Side-chain changes in a nanobody against a DUF721 domain protein

The target is a DUF721 domain-containing protein from Burkholderiales.

Target sequence: MIPLEQAVRASTVLSAITQRVAQSQQLLQLTLPLLPPTLRDQVAAGPLDDGVWCVLVNNPAASSKLRQLAPTLLQALQSSGQPVASLRIKVRQHAAG

Starting nanobody, numbered sequentially like the target: QVKLQQSGGGLVQPGGSLRLSCAASESFLNIYEMGWYRQAPGNQRELVATIDKDGILNYADSVKGRFTISRDNAKNTVYLQMNNLEPGDTAVYYCNLILKLPGDTYEIYWGQGTQVTVSS

A model of the two together, with the target as the first chain:
């Protein structure tokens, strides 16, 4: 049996994590229309932490394209009231087998 | 935790000059690119000038011959010298820093913005 205080704290932590995930997915949804169709399949939402939003990309070519679009993306997110000050763009590691 | 501190904006008459400065809070060995963008009301943020890790410069067509970007690595500072300013140059100017980290990771930082107003 879990004490009531411990159960409440665990639920609060889970709620905060769920809210951060939803926030990051909303950022991705807001940016997808601004991306060329061929890039949309190569990006995924990463963490948003202290105003730094991480976007995951599949390969270095996608990273280069996204860096060129970063000013447009940041402007759109800030115009929508999103708390994003910076972007981090990270290439996902390949599953090498 | 990276901070970019901008200075040097203001009000100037057409034909005048301004010099913008942007100092990074820390020294970086992994600078990929630094630059300047601008945004006028109702417009998208647009590239003005960049300087990359190899010293290669890039300018928007609208500012070529009038603006000069330079970097002082000892001071972690990038500058934009703006000459022959026109009313169309009126905008908030943003400093940009791109760092390259291990693992094909880039971090992109922006300064707070500085207003440049070209008006008689």
């Amino acid at each position: 049996m879990i004490p009531l205080e411990q159960a409440v704290r665990a639920s609060t932590v889970l709620s905060a994590i769920t809210q951060r995930v939803a926030q990051s997915q909303q950022l991705l949804q807001l940016t997808l229309p601004l991306l060329p169709p061929t890039l949309r399949d190569q990006v995924a939402a990463g963490p948003l932490d202290d105003g730094v939003w991480c976007v995951l990309v599949n390969n270095p070519a996608a990273s280069s394209k996204l860096r060129q679009l970063a000013p447009t993306l940041l402007q759109a997110l800030q115009s929508s009231g999103q708390p994003v000050a910076s972007l981090r763009i990270k290439v996902r590691q390949h599953a090498a087998g | 935790q990276v901070k970019l501190q901008q200075s040097g904006g203001g009000l100037v008459q057409p034909g005048g000059s301004l010099r913008l400065s942007c100092a990074a809070s820390e020294s970086f060995l992994n600078i990929y690119e630094m630059g300047w963008y601008r945004q006028a009301p109702g417009n998208q943020r647009e590239l003005v000038a960049t300087i990359d890790k190899d010293g290669i410069l890039n300018y928007a067509d609208s500012v070529k011959g009038r603006f000069t970007i330079s970097r002082d690595n000892a001071k972690n500072t990038v500058y934009l010298q703006m000459n022959n300013l026109e009313p169309g140059d009126t905008a908030v100017y943003y400093c940009n820093l791109i760092l390259k980290l291990p693992g094909d990771t880039y971090e992109i930082y922006w300064g707070q913005g500085t207003q440049v107003t070209v008006s008689s």

All structures and binding effects described here are predicted by computation, and none has been measured in a laboratory.

1. The first candidate makes the changes T105D/Y109K in CDR3 of the starting nanobody, the initial reference. T105 rests against target R88 and K90, and Y109 against target S86. The pair is predicted to boost binding and becomes the reference. D105 forms a salt bridge with K90 and a hydrogen bond to the target backbone at V91, while K109 only grazes S86. Binder D104 moves from V91 to target P60, and binder Y32 and I98 meet target R67. The new charge pairing is a plausible cause, though the changes are not separated.

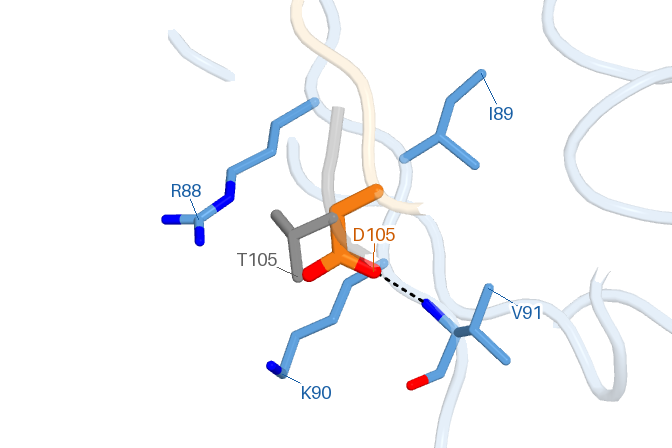
T105D beside target R88, I89, K90 and V91, with the old side chain gray, the new one orange and target residues blue. Each close-up shows one of several predicted models, with close polar atoms joined by dashes; the discussion ignores those that don't recur across predictions.

2. Y32W/Y106R replaces two binder tyrosines. Y32, in CDR1, lies against target R67; Y106, in CDR3, touches target S63 and R67 and pairs its backbone with target I89. Predicted affinity is far lower, and no reliable bound structure emerges. An arginine next to R67 may be repelled, although the larger tryptophan could also be responsible.

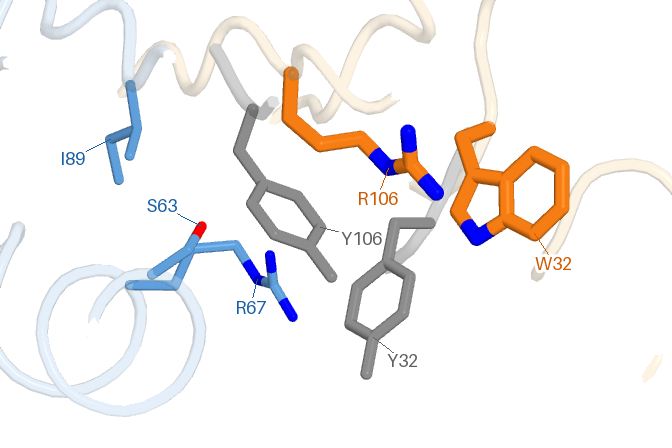
Y106R and Y32W with target S63, R67 and I89.

3. Y32Q/I108R alters the same CDR1 contact with target R67, along with CDR3 residue I108, which touches target A70 and I89 and hydrogen-bonds through its backbone to target L87. This candidate is expected to reduce affinity sharply. Its placement on the target is uncertain. Putting a charge among nonpolar side chains is usually costly, and removing the ring at 32 may add to the loss.

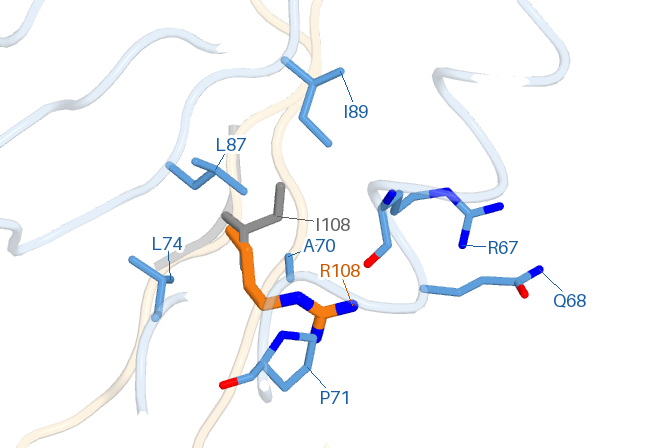
I108R, overlaid on the reference pose, among target R67, A70, P71, L74, L87 and I89.

4. D105E/I108L lengthens the binder acid that pairs with target K90 and moves the branch point of the side chain lying on target A70 and I89. The combination is computed to be strongly unfavorable, with no dependable model of the complex. Both changes preserve chemical character, so length or shape probably matters at one or both positions.

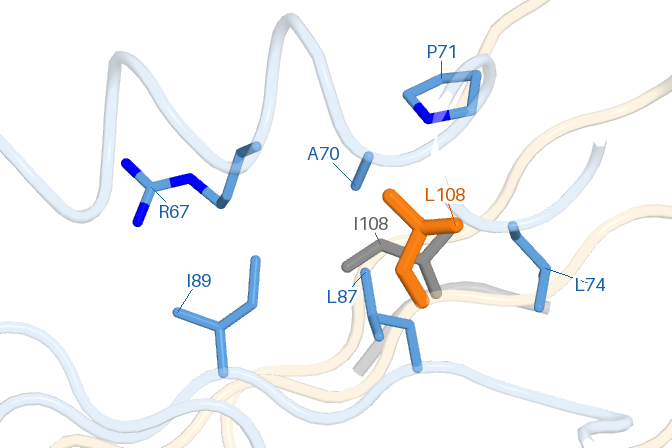
I108L near target R67, A70, P71, L74, L87 and I89.

5. In Y32M/D105K, a flexible chain replaces the binder ring on target R67, and the charge facing target K90 is reversed. The candidate is predicted to bind much worse. Its contacts cannot be assigned with confidence, but a lysine would likely turn attraction to K90 into repulsion. The methionine's share is unknown.

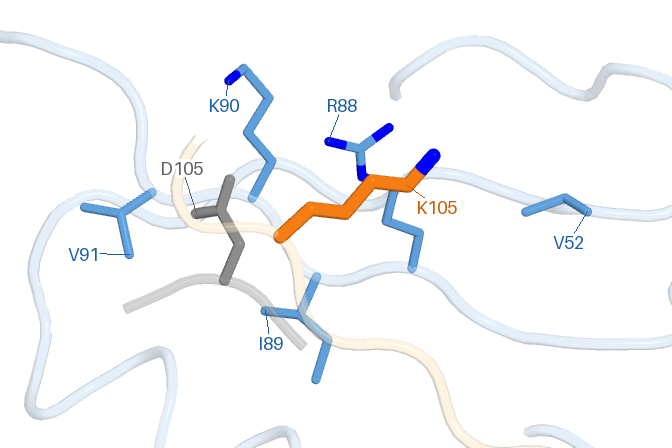
D105K, overlaid on the reference pose, with target R88, I89, K90 and V91.

6. L101Q makes a CDR3 side chain polar at a position that only brushes target R88. The change is predicted to diminish binding greatly, and the binder no longer settles into a clear position. So faint a contact does not explain the result; the leucine may help shape the loop.

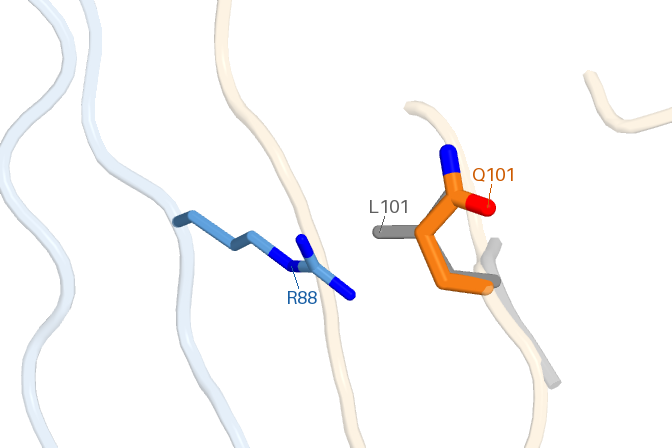
L101Q, overlaid on the reference pose, near target R88.

7. D105W/I108L puts a large ring in place of the binder aspartate at target K90 and again uses leucine opposite target A70 and I89. Predicted affinity is much lower, without a trustworthy binding geometry. Tryptophan cannot form the salt bridge and may crowd the target strand, but I108L remains a possible cause here, as in candidate 4.

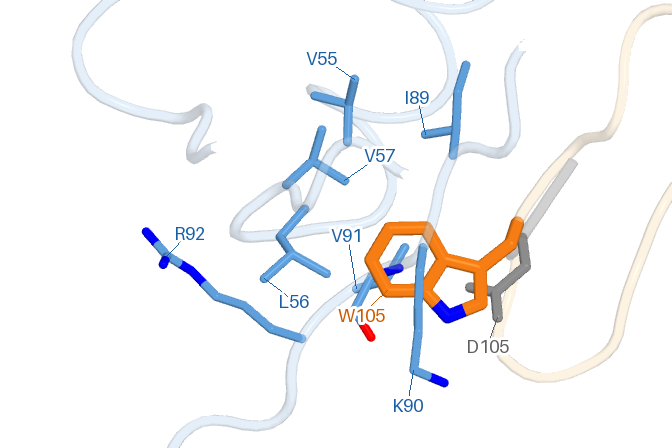
D105W, overlaid on the reference pose, beside target V55 to V57 and I89 to R92.

8. D104F/I108D changes two CDR3 residues. D104 touches target P60 and makes a hydrogen bond involving backbone with target S63, while I108 covers target A70 and I89. The pair is computed to be highly unfavorable, leaving the complex poorly defined. Likely costs are a charge on a nonpolar patch and a bulky ring where a small polar residue sat.

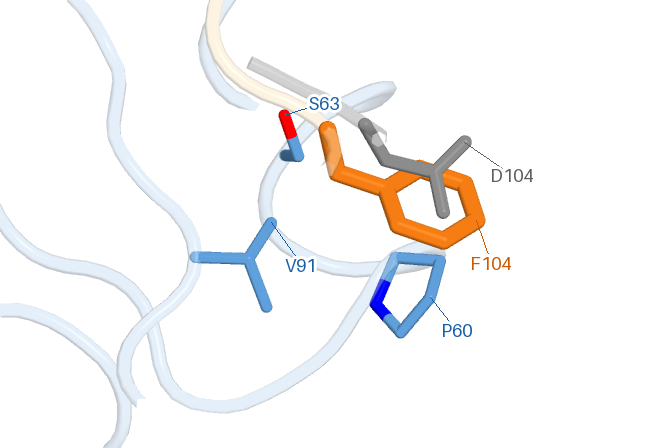
D104F, overlaid on the reference pose, with target P60, S63 and V91.

9. D104L/E107Q removes two negative charges from CDR3. D104 sits by target P60 and S63, and E107 at this stage only skims target S86, L87 and R88. The candidate is expected to reduce affinity substantially, and no convincing complex is obtained. Weaker attraction to a surface bearing target R67, R88 and K90 is one possible reason.

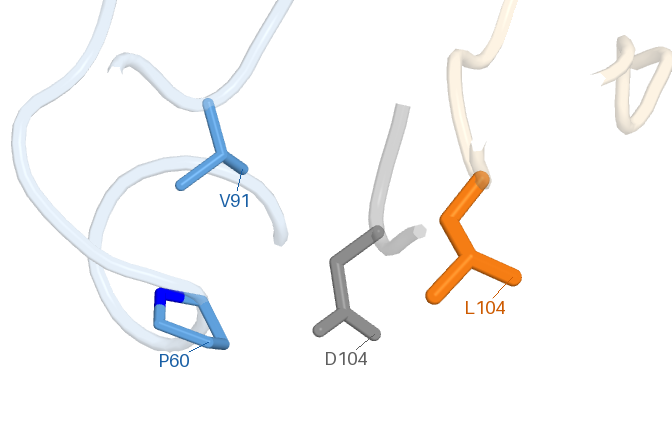
D104L, overlaid on the reference pose, near target P60 and V91.

10. I98V/Y106R alters two CDR3 side chains that lie on target R67; Y106 also meets target S63 and the backbone of I89. This candidate is predicted to bind far worse, with its orientation unresolved. It shares Y106R with candidate 2, which casts suspicion on a positive charge beside R67, though the shorter valine could contribute.

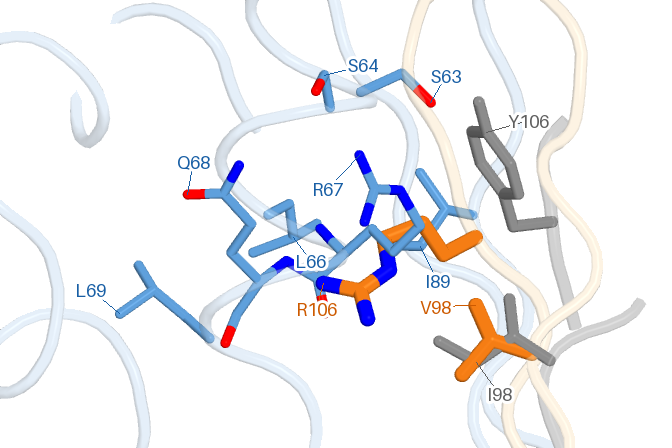
Y106R and I98V, overlaid on the reference pose, with target S63, S64, R67 and I89.

11. Y32F removes the hydroxyl from the CDR1 ring that touches target R67. The change is expected to enhance affinity and is carried into the new reference. F32 still lies against R67, so the contacts offer no clear reason for the gain. The hydroxyl appears dispensable, while the ring remains available to stack on the arginine.

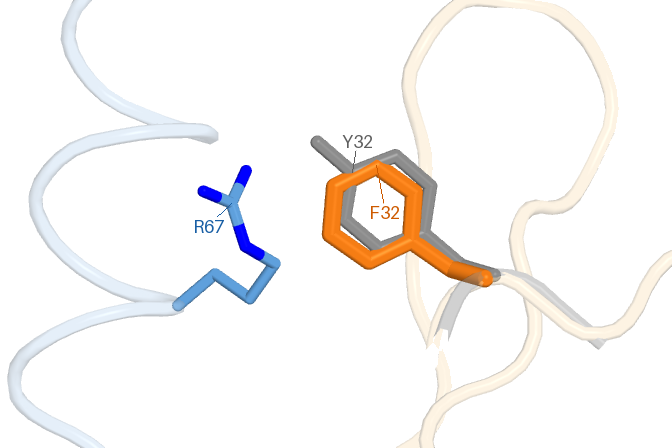
Y32F beside target R67.

12. E107Q now appears alone, in a reference where binder E107 forms a salt bridge with target R88. Predicted affinity is far lower, and the bound arrangement becomes uncertain. Glutamine is nearly the same size as glutamate, which points to the charge as the important feature. This change could also account for candidate 9.

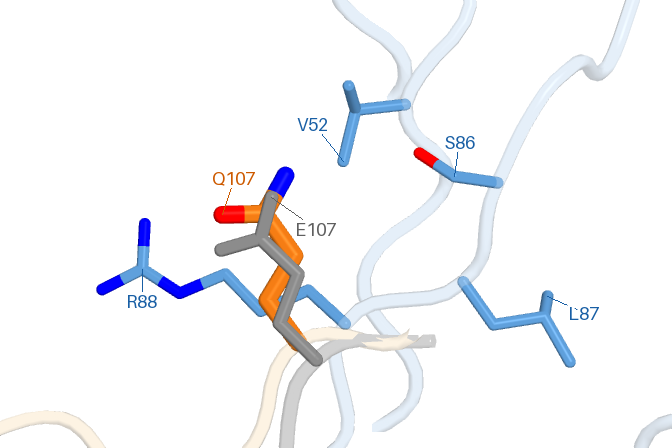
E107Q with target V52, S86, L87 and R88.

13. D105V puts a small nonpolar residue in place of the binder aspartate that engages target K90 and the V91 backbone. It is predicted to diminish binding markedly. V105 rests on target R88 and K90, much as the original threonine did, without the salt bridge or hydrogen bond. Binder D104 returns to V91 and leaves target P60 and S63, and binder R45 loses a hydrogen bond to target Q78. Packing alone seems a poor substitute for the aspartate's polar interactions.

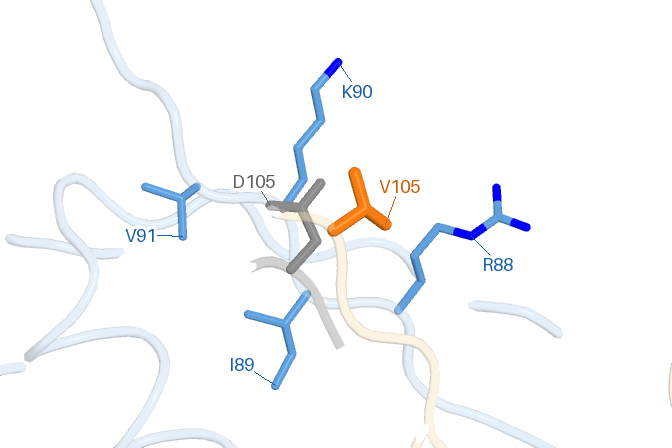
D105V beside target R88, I89, K90 and V91.

14. Y106Q replaces the binder ring that spans target S63, R67 and I89, at a position whose backbone also pairs with I89. The change is computed to be very unfavorable and yields no well-defined complex. Glutamine can make the same backbone bonds and adds no charge, so loss of the broad aromatic surface is the likely cause, and may have mattered in Y106R too.

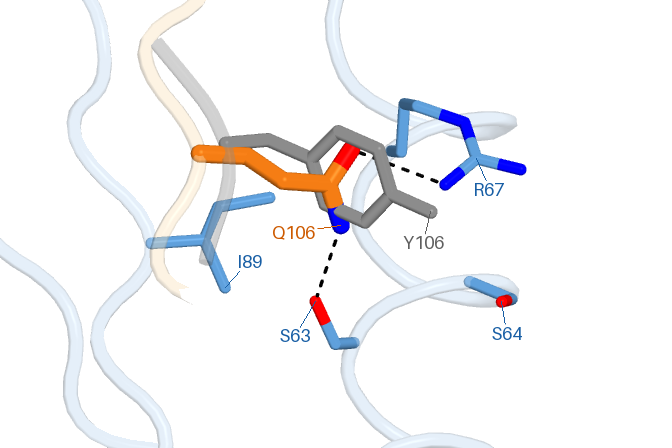
Y106Q with target S63, S64, R67 and I89.

15. D105N keeps the shape of the binder residue facing target K90 and V91 while removing its charge. The candidate is predicted to bind much worse, and its position on the target is unreliable. Asparagine can still form hydrogen bonds, so this is the clearest sign that the negative charge matters at 105.

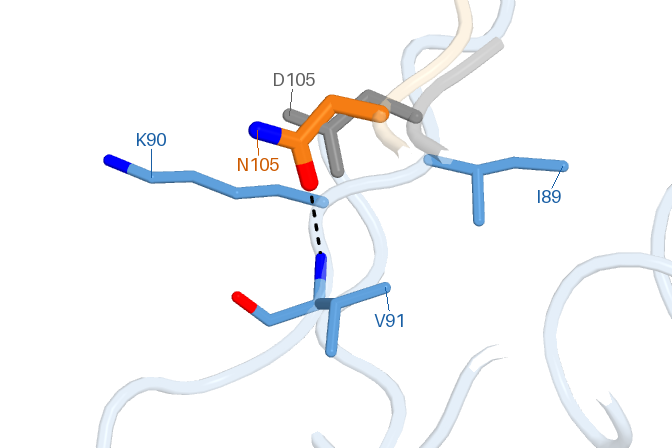
D105N beside target I89, K90 and V91.

16. F28K/N30R adds positive charges to CDR1 at two positions with no consistent target contact. Predicted affinity is higher, and this candidate becomes the reference. Neither new side chain holds a contact either. Elsewhere, binder N96 reaches target P71, L101 settles on target R88, and E107 hydrogen-bonds to target S86. Binder Y37, R45 and I108 give up, respectively, packing on target P71, a hydrogen bond to Q78 and packing on L87. The benefit seems indirect and cannot be assigned to either change.

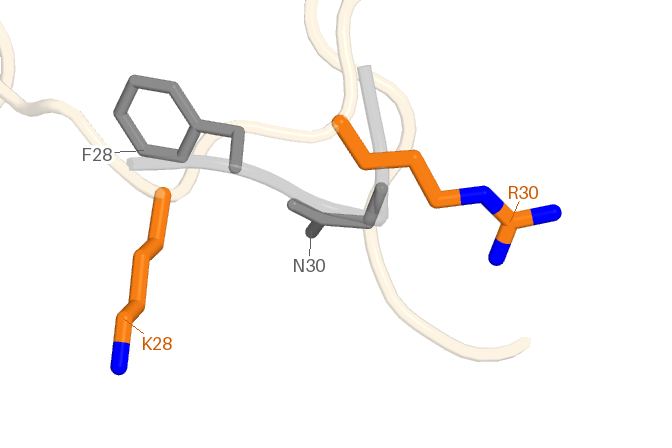
F28K and N30R, with no target residue close enough to be drawn.

17. L29F enlarges the CDR1 residue between those two, which also has no lasting contact with the target. It is expected to reduce affinity greatly, and no credible bound structure results. Interface contacts do not explain this. Position 29 often points into a nanobody's own core, where a larger ring could distort the loop.

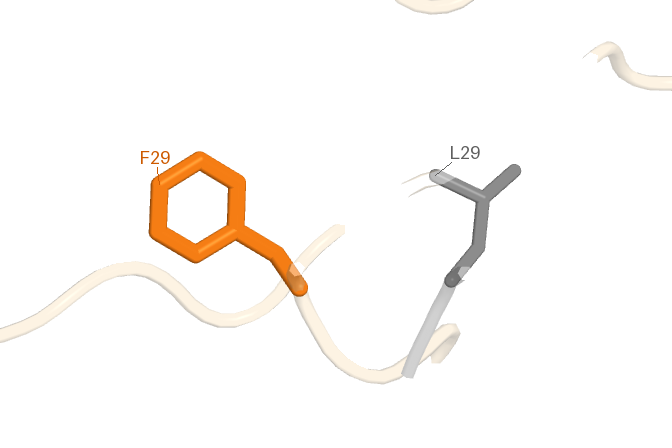
L29F, overlaid on the reference pose, with no target residue close enough to be drawn.

18. D105M/I108Y replaces the binder aspartate paired with target K90 and the isoleucine lying on target A70, P71 and I89. Predicted affinity is much lower. M105 touches target R88 and K90 but makes no salt bridge. Y108 keeps the backbone bond to target L87 and spreads across R67, A70, L87 and I89, while binder F32 and I98 lose R67 and binder N96 loses P71. The tyrosine may displace these neighbors, though the missing charge at 105 could be enough by itself.

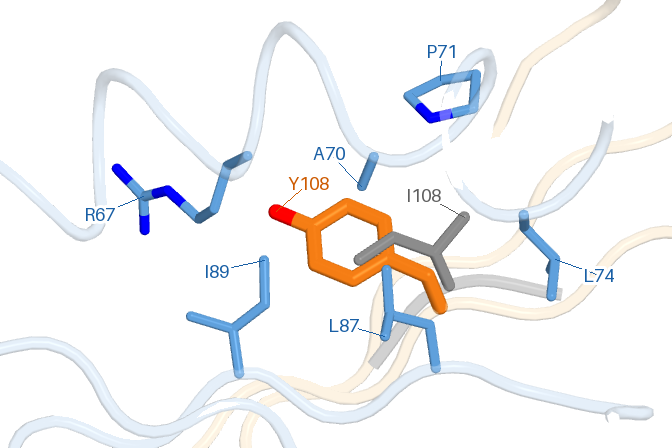
I108Y among target R67, A70, P71, L74, L87 and I89.

The best design overall is candidate 16, which carries F28K/N30R/Y32F/T105D/Y109K. It is predicted to bind far better than the starting nanobody, and its interface is modelled with confidence.

Final sequence: QVKLQQSGGGLVQPGGSLRLSCAASESKLRIFEMGWYRQAPGNQRELVATIDKDGILNYADSVKGRFTISRDNAKNTVYLQMNNLEPGDTAVYYCNLILKLPGDDYEIKWGQGTQVTVSS

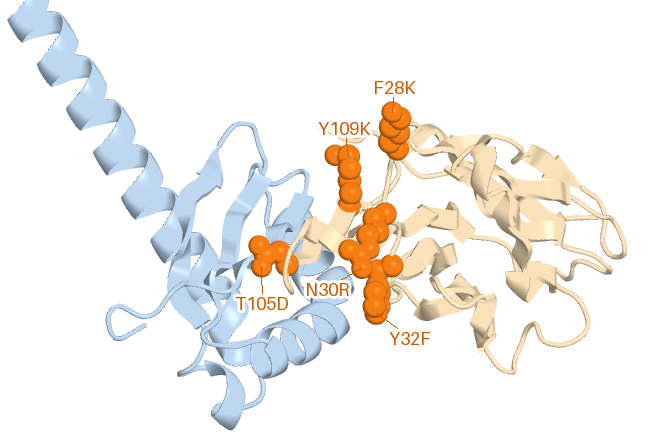
The final complex, with the target pale blue, the binder pale orange and the side chains that differ from the start as orange spheres.

The predictions favor a CDR3 that runs along the target strand from S86 to V91, with the backbone of binder Y106 and I108 paired to target I89 and L87. The strand's basic residues call for acidic partners: aspartate at binder 105 for K90 and glutamate at 107 for R88. Even the matching neutral amides are computed to be strongly unfavorable.

On the neighboring helical surface, the predictions favor aromatic and nonpolar side chains. Binder Y106, F32 and I98 gather around target R67, I108 covers target A70, P71 and I89, and framework W110 lies on target P71, L74 and Q75. Isoleucine at binder 108 and aspartate at 104, beside target P60 and S63, look worth keeping, although neither was changed alone.

Changes to avoid, on these predictions, are removing the charge at binder 105 or 107, losing the ring at 106, and probably placing a charge or a bulky ring at 108. Little or no target contact does not make a position safe to change: CDR1 accepts basic residues at 28 and 30 together, yet the predictions favor leucine over phenylalanine at 29 and over glutamine at 101.